# Mutating a minibinder against a Cellulophaga DUF2314 protein

The target is a DUF2314 domain-containing protein from Cellulophaga.

Target sequence: MPLEINKDNPTMIAAIKNAKNSLDEFKKLLDLYPKEGHVKVPFLTNSGETEFLWGDVTKIMNSDLDVFLTTPPITHDGKMDRNVKYSLNDIVDWTVTVPDEKIKGGFTMKAMFEIYIDKYGELPEILLQEKNMYE

Starting binder sequence: MKKYRLFLQAAGIDVYLVIVFDDKKDVVIIPIDYVDKDFSIESEENYYKVKFNGKEIYVPLKR

Computed backbone of the complex, before any changes:
């Protein structure tokens, strides 16, 4: 049975809600660490699928974000412009890396780790190390 | 010091491990079913070695 980590999963729905309810914290952390912000955003692929990609925040001005997409879409065929503009209201998750290489936010990442554990009973060591970076 | 980030990314019903390396140009995408206890990413002098499902792939630190 496949791992269900899409937007229809109740754990993912709750994680997205928590991410959207904490944007004030994201903005405060981004003010402190302006080069360490990362957002998860919707991307409509040319297959007609909406995928959610991660990107670096390269500029923020009020609610406007300049984003450099860092993860590729899987169902998109051909070229894409990785420099994209979004609103804060478009994001479904955020992270800010803080001192000691800890990660603030990442609500959907934490949810996906929990869904994985619920299905398989444990995380492989490489994923556990990644999970342990999240606060 | 870690030089890559790991993401779990869904595409429809399929789930992938997405490995984004420091240069943000090199990305490795692996179906989640191939990520088991023997999965590893090893840092070498001039490349990363990614081991999964009995295979090895090499990601150069620079092209």
């Amino acid at each position: 049975m496949p791992l269900e980590i899409n937007k229809d999963n109740p754990t993912m729905i709750a994680a997205i809600k928590n991410a959207k309810n904490s944007l004030d914290e994201f903005k405060k952390l981004l003010d402190l660490y302006p080069k360490e912000g990362h957002v998860k955003v919707p991307f409509l692929t040319n297959s007609g699928e909406t995928e959610f990609l991660w990107g670096d925040v390269t500029k923020i001005m009020n609610s406007d974000l300049d984003v450099f997409l860092t993860t590729p879409p899987i169902t998109h065929d051909g070229k894409m412009d990785r420099n994209v503009k979004y609103s804060l209201n478009d994001i479904v998750d955020w992270t800010v890396t803080v001192p000691d290489e800890k990660i603030k936010g990442g609500f959907t990442m934490k949810a996906m780790f929990e869904i994985y554990i619920d299905k398989y009973g444990e995380l492989p060591e490489i994923l556990l190390q990644e999970k342990n970076m999240y606060e | 010091m870690k030089k890559y980030r790991l993401f779990l990314q869904a595409a429809g019903i399929d789930v992938y491990l997405v490995i984004v390396f420091d240069d943000k140009k090199d990305v490795v995408i692996i179906p989640i079913d191939y990520v088991d206890k023997d999965f590893s990413i090893e840092s070498e002098e001039n490349y990363y070695k990614v081991k999964f499902n009995g295979k090895e792939i090499y990601v150069p630190l620079k092209r």

Nothing here is measured: every structure and every effect on binding is a model's prediction.

## Candidate 1

The L6F, Y16F, K24D variant is predicted to be about as good a binder as the starting design, which remains the incumbent. F6 keeps leucine's contacts with target I126 and E130 and adds L127, while F16 still rests on target I74. D24 replaces a salt bridge to target D56 with a like-charge approach. Extra packing may offset that repulsion, or neither may matter much.

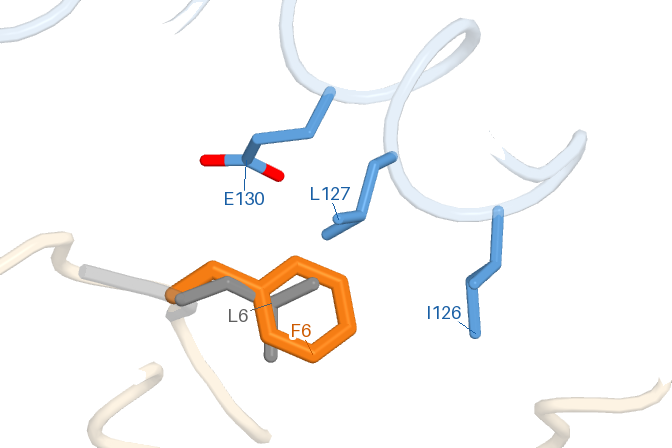
L6F beside target I126, L127 and E130, with the old side chain gray, the new one orange and target residues blue. Only one of the repeated predictions is pictured each time, with dashes for its possible hydrogen bonds; a bond that most other predictions lack is treated as absent in the text.

## Candidate 2

F7A versus the incumbent, in predicted binding: a tie, so F7 stays. The ring, on the binder's first strand, lies against target W54 and T71, which alanine hardly reaches. It appears dispensable, although new contacts from binder I13 and K24 to target N6 and T70 may compensate.

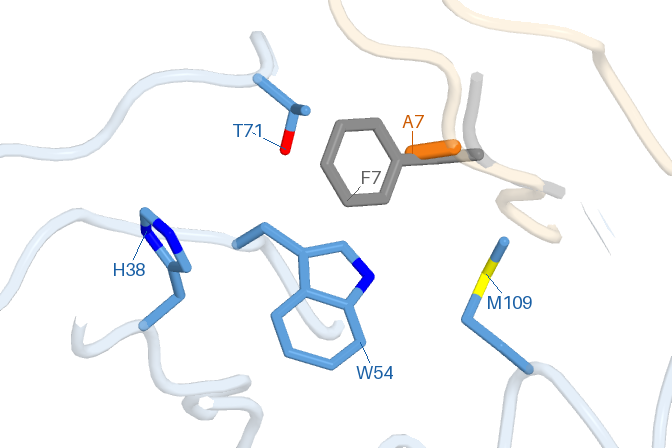
F7A with target H38, W54, T71 and M109.

## Candidate 3

When F7M, F39Y and I41L are applied, binding is expected to weaken sharply, and the incumbent stands. Originally, F7 meets target W54 and T71, while F39 and I41 both meet target I126. The variant cannot be placed reliably on the target, so there are no new contacts to explain the loss.

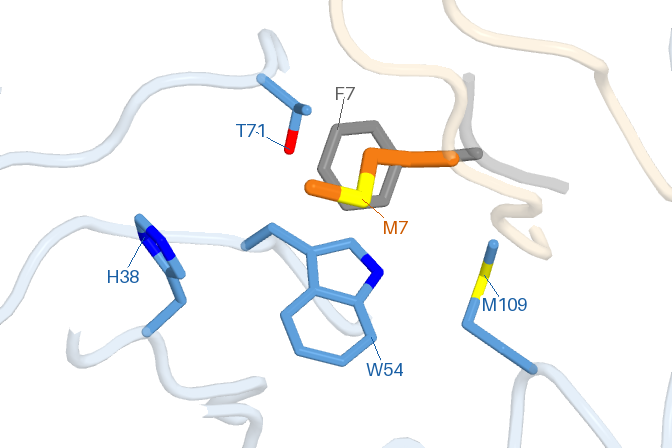
F7M with target H38, W54, T71 and M109.

## Candidate 4

My read on V27L, I29M and F39Y: probably a loss in modelled affinity, so none is kept. On the third strand, L27 still touches target P72, and M29 both P72 and I74. Loop residue Y39 stays on target I126. The larger or more flexible side chains may fit less well, but the contacts show no clear cause.

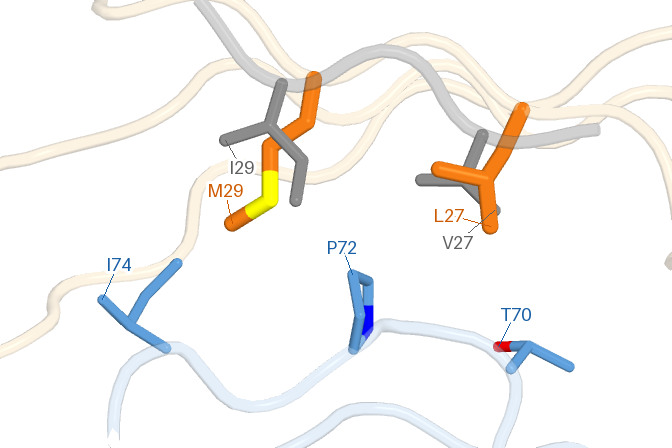
I29M and V27L with target T70, P72 and I74.

## Candidate 5

Against the incumbent, A10I wins on predicted affinity and is carried forward. Alanine on the first strand only grazes target I5 and E51. Isoleucine packs against target I5 and M112, and binder L8 gains target M109. The branched side chain probably fills a hydrophobic space that a methyl group leaves open.

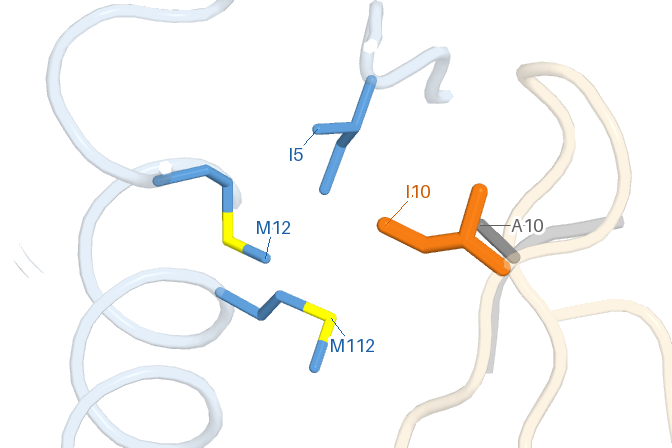
A10I with target I5, M12 and M112.

## Candidate 6

The K2R, I13G, D33E variant is predicted to bind more tightly than the incumbent, and replaces it. All three sites are in loops. R2 preserves the salt bridge to target E130. G13 gives up packing on target E4, I5 and N6 but keeps the backbone hydrogen bond with I5. E33 loses aspartate's contacts with target P2, L3 and Y120. Thinner contacts do not explain a gain, and no single mutation can be credited.

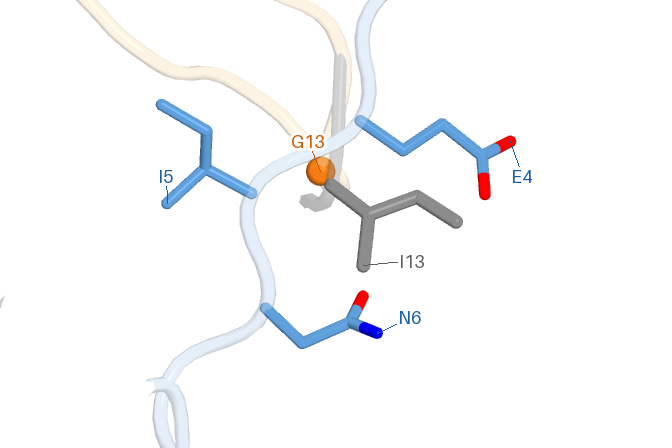
I13G with target E4, I5 and N6.

## Candidate 7

The F7Y, G12Q, K25E variant is a better predicted binder and becomes the incumbent. Y7 holds the same target partners, W54 and T71. Q12 exchanges a backbone hydrogen bond to target E49 for packing on E49 and T75. Loop position 25, previously unengaged, now forms a salt bridge with target R82. That charge match plausibly helps, though it is not tested alone.

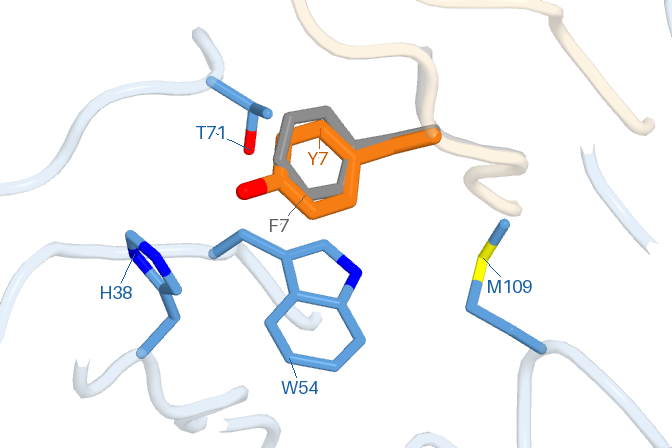
F7Y with target H38, W54, T71 and M109.

## Candidate 8

R5K, L8Y and Q9F versus the incumbent, in computed binding: a large advantage to the incumbent. K5 touches target H38 but loses arginine's hydrogen bond to it and the salt bridge to D56. F9 trades hydrogen bonds with target T71 and the P72 backbone for packing on I74. Y8 adds target L127 and a backbone hydrogen bond to W54, but brings a hydroxyl among hydrophobic neighbours. The added contacts seemingly cannot replace the lost polar ones.

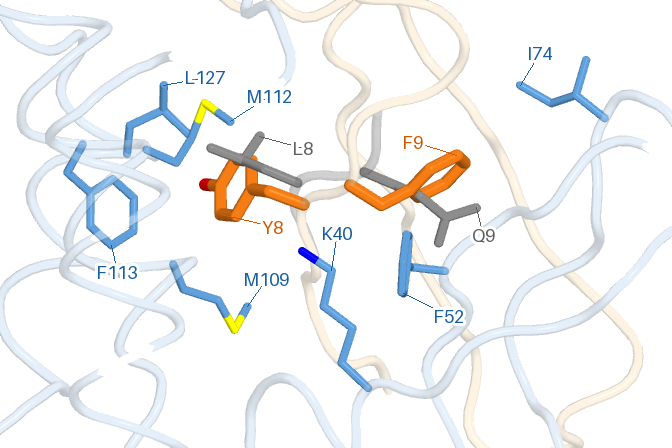
L8Y and Q9F with target I74, M109, M112, F113 and L127.

## Candidate 9

With L8A, A11I and Y16H, binding is expected to weaken, so the incumbent stays. A8 still touches target M109 and M112 but no longer reaches F113. I11 remains on target I74, which binder H16 and I29 both release. Reduced hydrophobic cover at either patch could account for the decline.

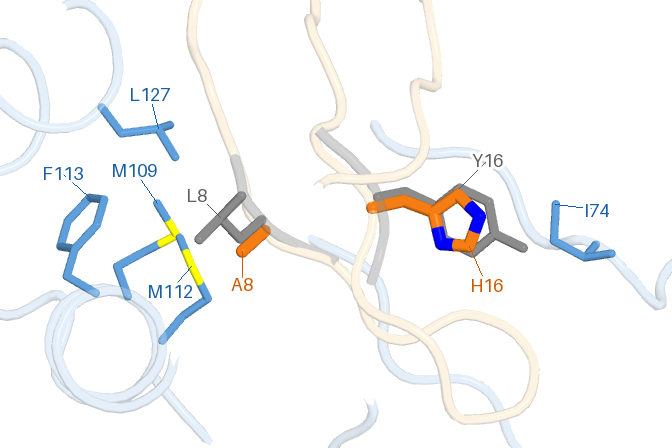
L8A and Y16H with target I74, M109, M112 and F113.

## Candidate 10

My read on Y7F, L8F and E33Q: probably no real difference in predicted affinity, and none is adopted. F7 packs as tyrosine does, suggesting the hydroxyl adds little. F8 retains target M109, M112 and F113 and reaches L127, so a ring seems to fit, although binder I10 loses target M112. Q33 settles against target M1 and P2.

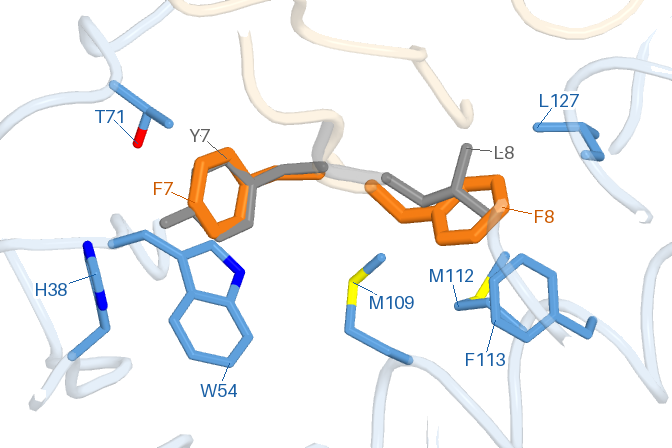
L8F and Y7F with target W54, T71, M109, M112, F113 and L127.

## Candidate 11

Against the incumbent, the R2P, Q9R, F39L variant loses heavily on predicted affinity and is dropped. Proline removes the salt bridge to target E130 and the contact with M133. R9 keeps glutamine's hydrogen bonds and adds a salt bridge to target E51, while L39 stays on target I126. Elsewhere, binder R5 loses its hydrogen bond to target H38. The contacts point toward R2P, but the other mutations may share the cost.

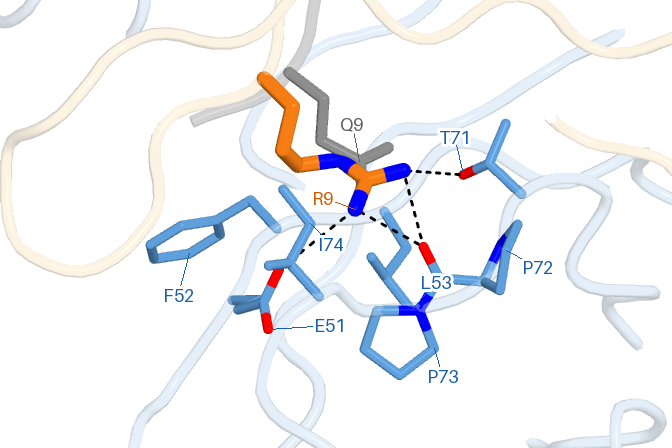
Q9R with target E51, L53, T71, P72 and I74.

## Candidate 12

The I10V, Q12G, R63N variant is expected to bind about as well as the incumbent, which is retained. V10 keeps target I5 but falls short of M112. G12 swaps packing on target E49 and T75 for its earlier backbone hydrogen bond to E49. Position 63 makes no lasting contact either way. A smaller branched residue may suffice at position 10.

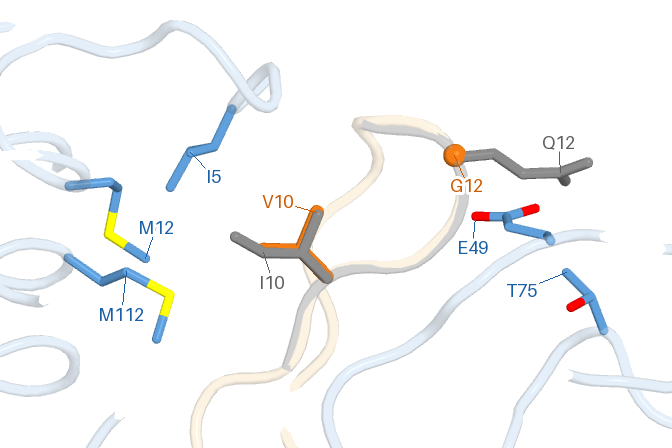
I10V and Q12G with target I5, E49, T75 and M112.

## Candidate 13

The D14S variant is modelled as roughly as good a binder as the incumbent, so D14 stays. Both side chains, on the second strand, merely brush target L3. Binder R5 loses its salt bridge to target D56 while gaining packing on H38, hinting that this bridge is not essential.

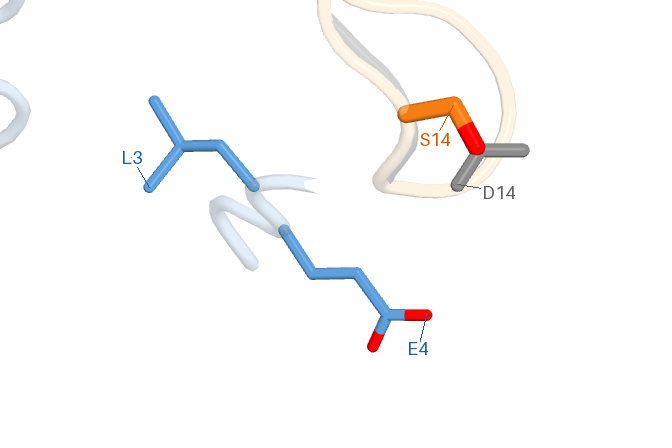
D14S with target L3 and E4.

## Candidate 14

A11S, G13D and K24E versus the incumbent, in predicted binding: advantage to the incumbent. S11 adds a hydrogen bond to target E51, and D13 adds packing on target I5 and N6. E24 puts a negative charge near target D56, formerly lysine's salt-bridge partner. Repulsion may contribute, but candidate 1 tolerates an acid here, so the cause remains uncertain.

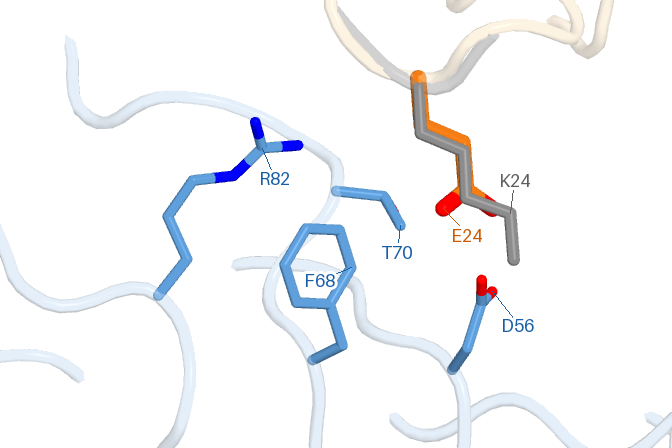
K24E with target D56, F68, T70 and R82.

## Candidate 15

When L6Q, Y7D and Q9L are applied, modelled binding weakens greatly, and all are discarded. Q6 still touches target I126 and E130, and D7 touches target W54 and hydrogen-bonds to T71. L9 packs on target T71 and I74 but lacks glutamine's hydrogen bonds. The strand's polarity pattern is inverted, probably burying polar groups against greasy surfaces while depriving polar partners of their bonds.

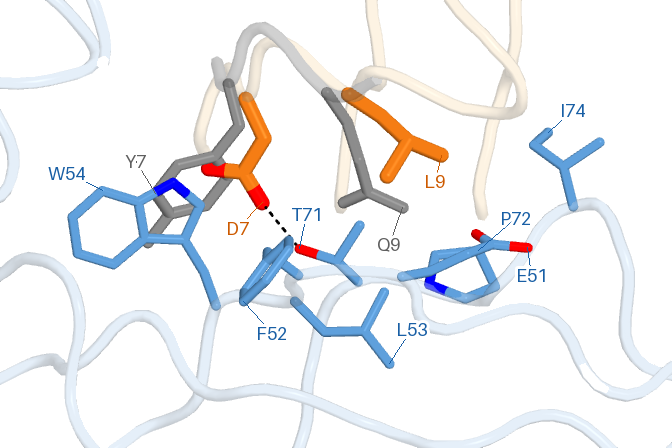
Q9L and Y7D with target W54, T71, P72 and I74.

## Candidate 16

My read on Y4E: probably a large loss in computed affinity, so Y4 stays. This first-strand tyrosine only skims target I126, and glutamate makes no stable contact. Binder R2 and V20 also lose target M133 and T70, respectively. So little direct contact hardly explains the drop; the ring may support the binder's own fold, or the new charge may be unwelcome.

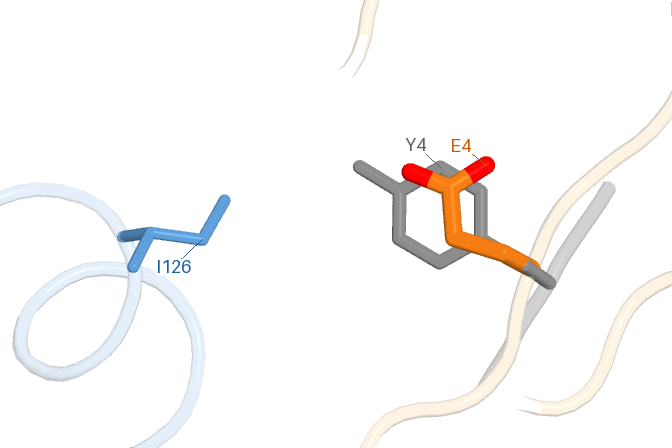
Y4E with target I126.

## Candidate 17

Against the incumbent, M1F loses on predicted affinity and is not kept. At the binder's N-terminus, both methionine and phenylalanine scarcely reach target E101. The contacts leave this result unexplained.

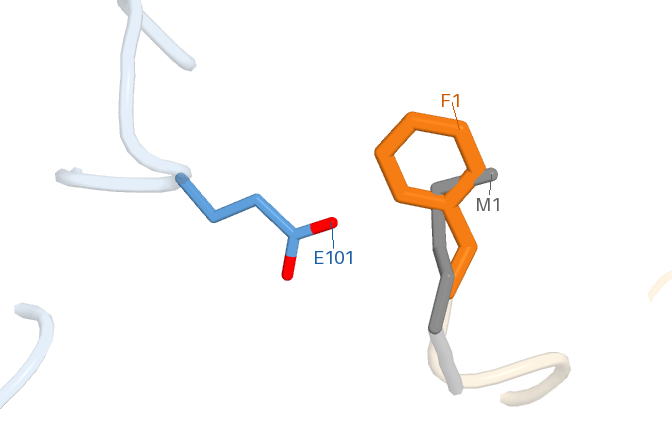
M1F with target E101.

## The resulting design

The best design is candidate 7, carrying K2R, F7Y, A10I, G12Q, I13G, K25E and D33E. It is predicted to bind far better than the start, with a confidently modelled interface.

Final binder sequence: MRKYRLYLQIAQGDVYLVIVFDDKEDVVIIPIEYVDKDFSIESEENYYKVKFNGKEIYVPLKR

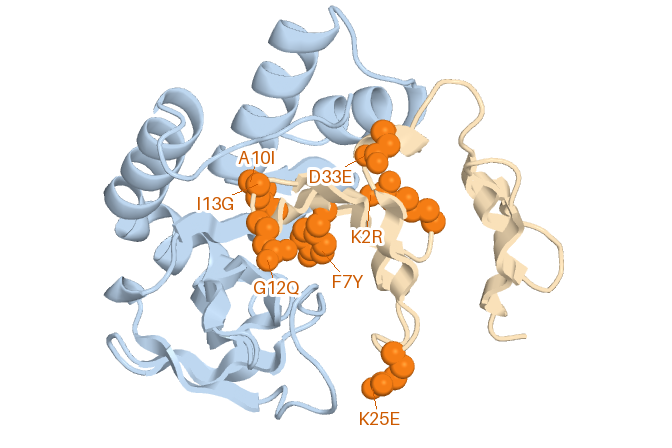
The final complex, with the target pale blue, the binder pale orange and side chains that differ from the start as orange spheres.

## What this target wants

The predictions favor an interface centred on the binder's first strand. Position 8 suits leucine or phenylalanine against target M109, M112 and F113. Position 10 suits a branched hydrophobic residue against target I5, and A10I is the only gain isolated to one mutation. Hydrophobic L6 covers target I126, while binder Y16, V27 and I29 cover the target's P72 and I74 patch. Position 7 accepts an aromatic ring or, in the starting design, alanine.

Among polar contacts, the predictions favor Q9 bonding to target T71 and the P72 backbone, R5 at target H38, a positive residue at position 2 facing target E130, and E25 facing target R82. K24 complements target D56, with mixed evidence of need. These preferences are inferred from grouped mutations.

The predictions disfavor Y4E and, less strongly, M1F, despite their marginal contacts. They also disfavor combinations that shrink L8 while replacing Y16, replace Q9, make positions 6 and 7 polar, or lengthen the third-strand side chains. Added contacts alone are a poor guide to predicted affinity.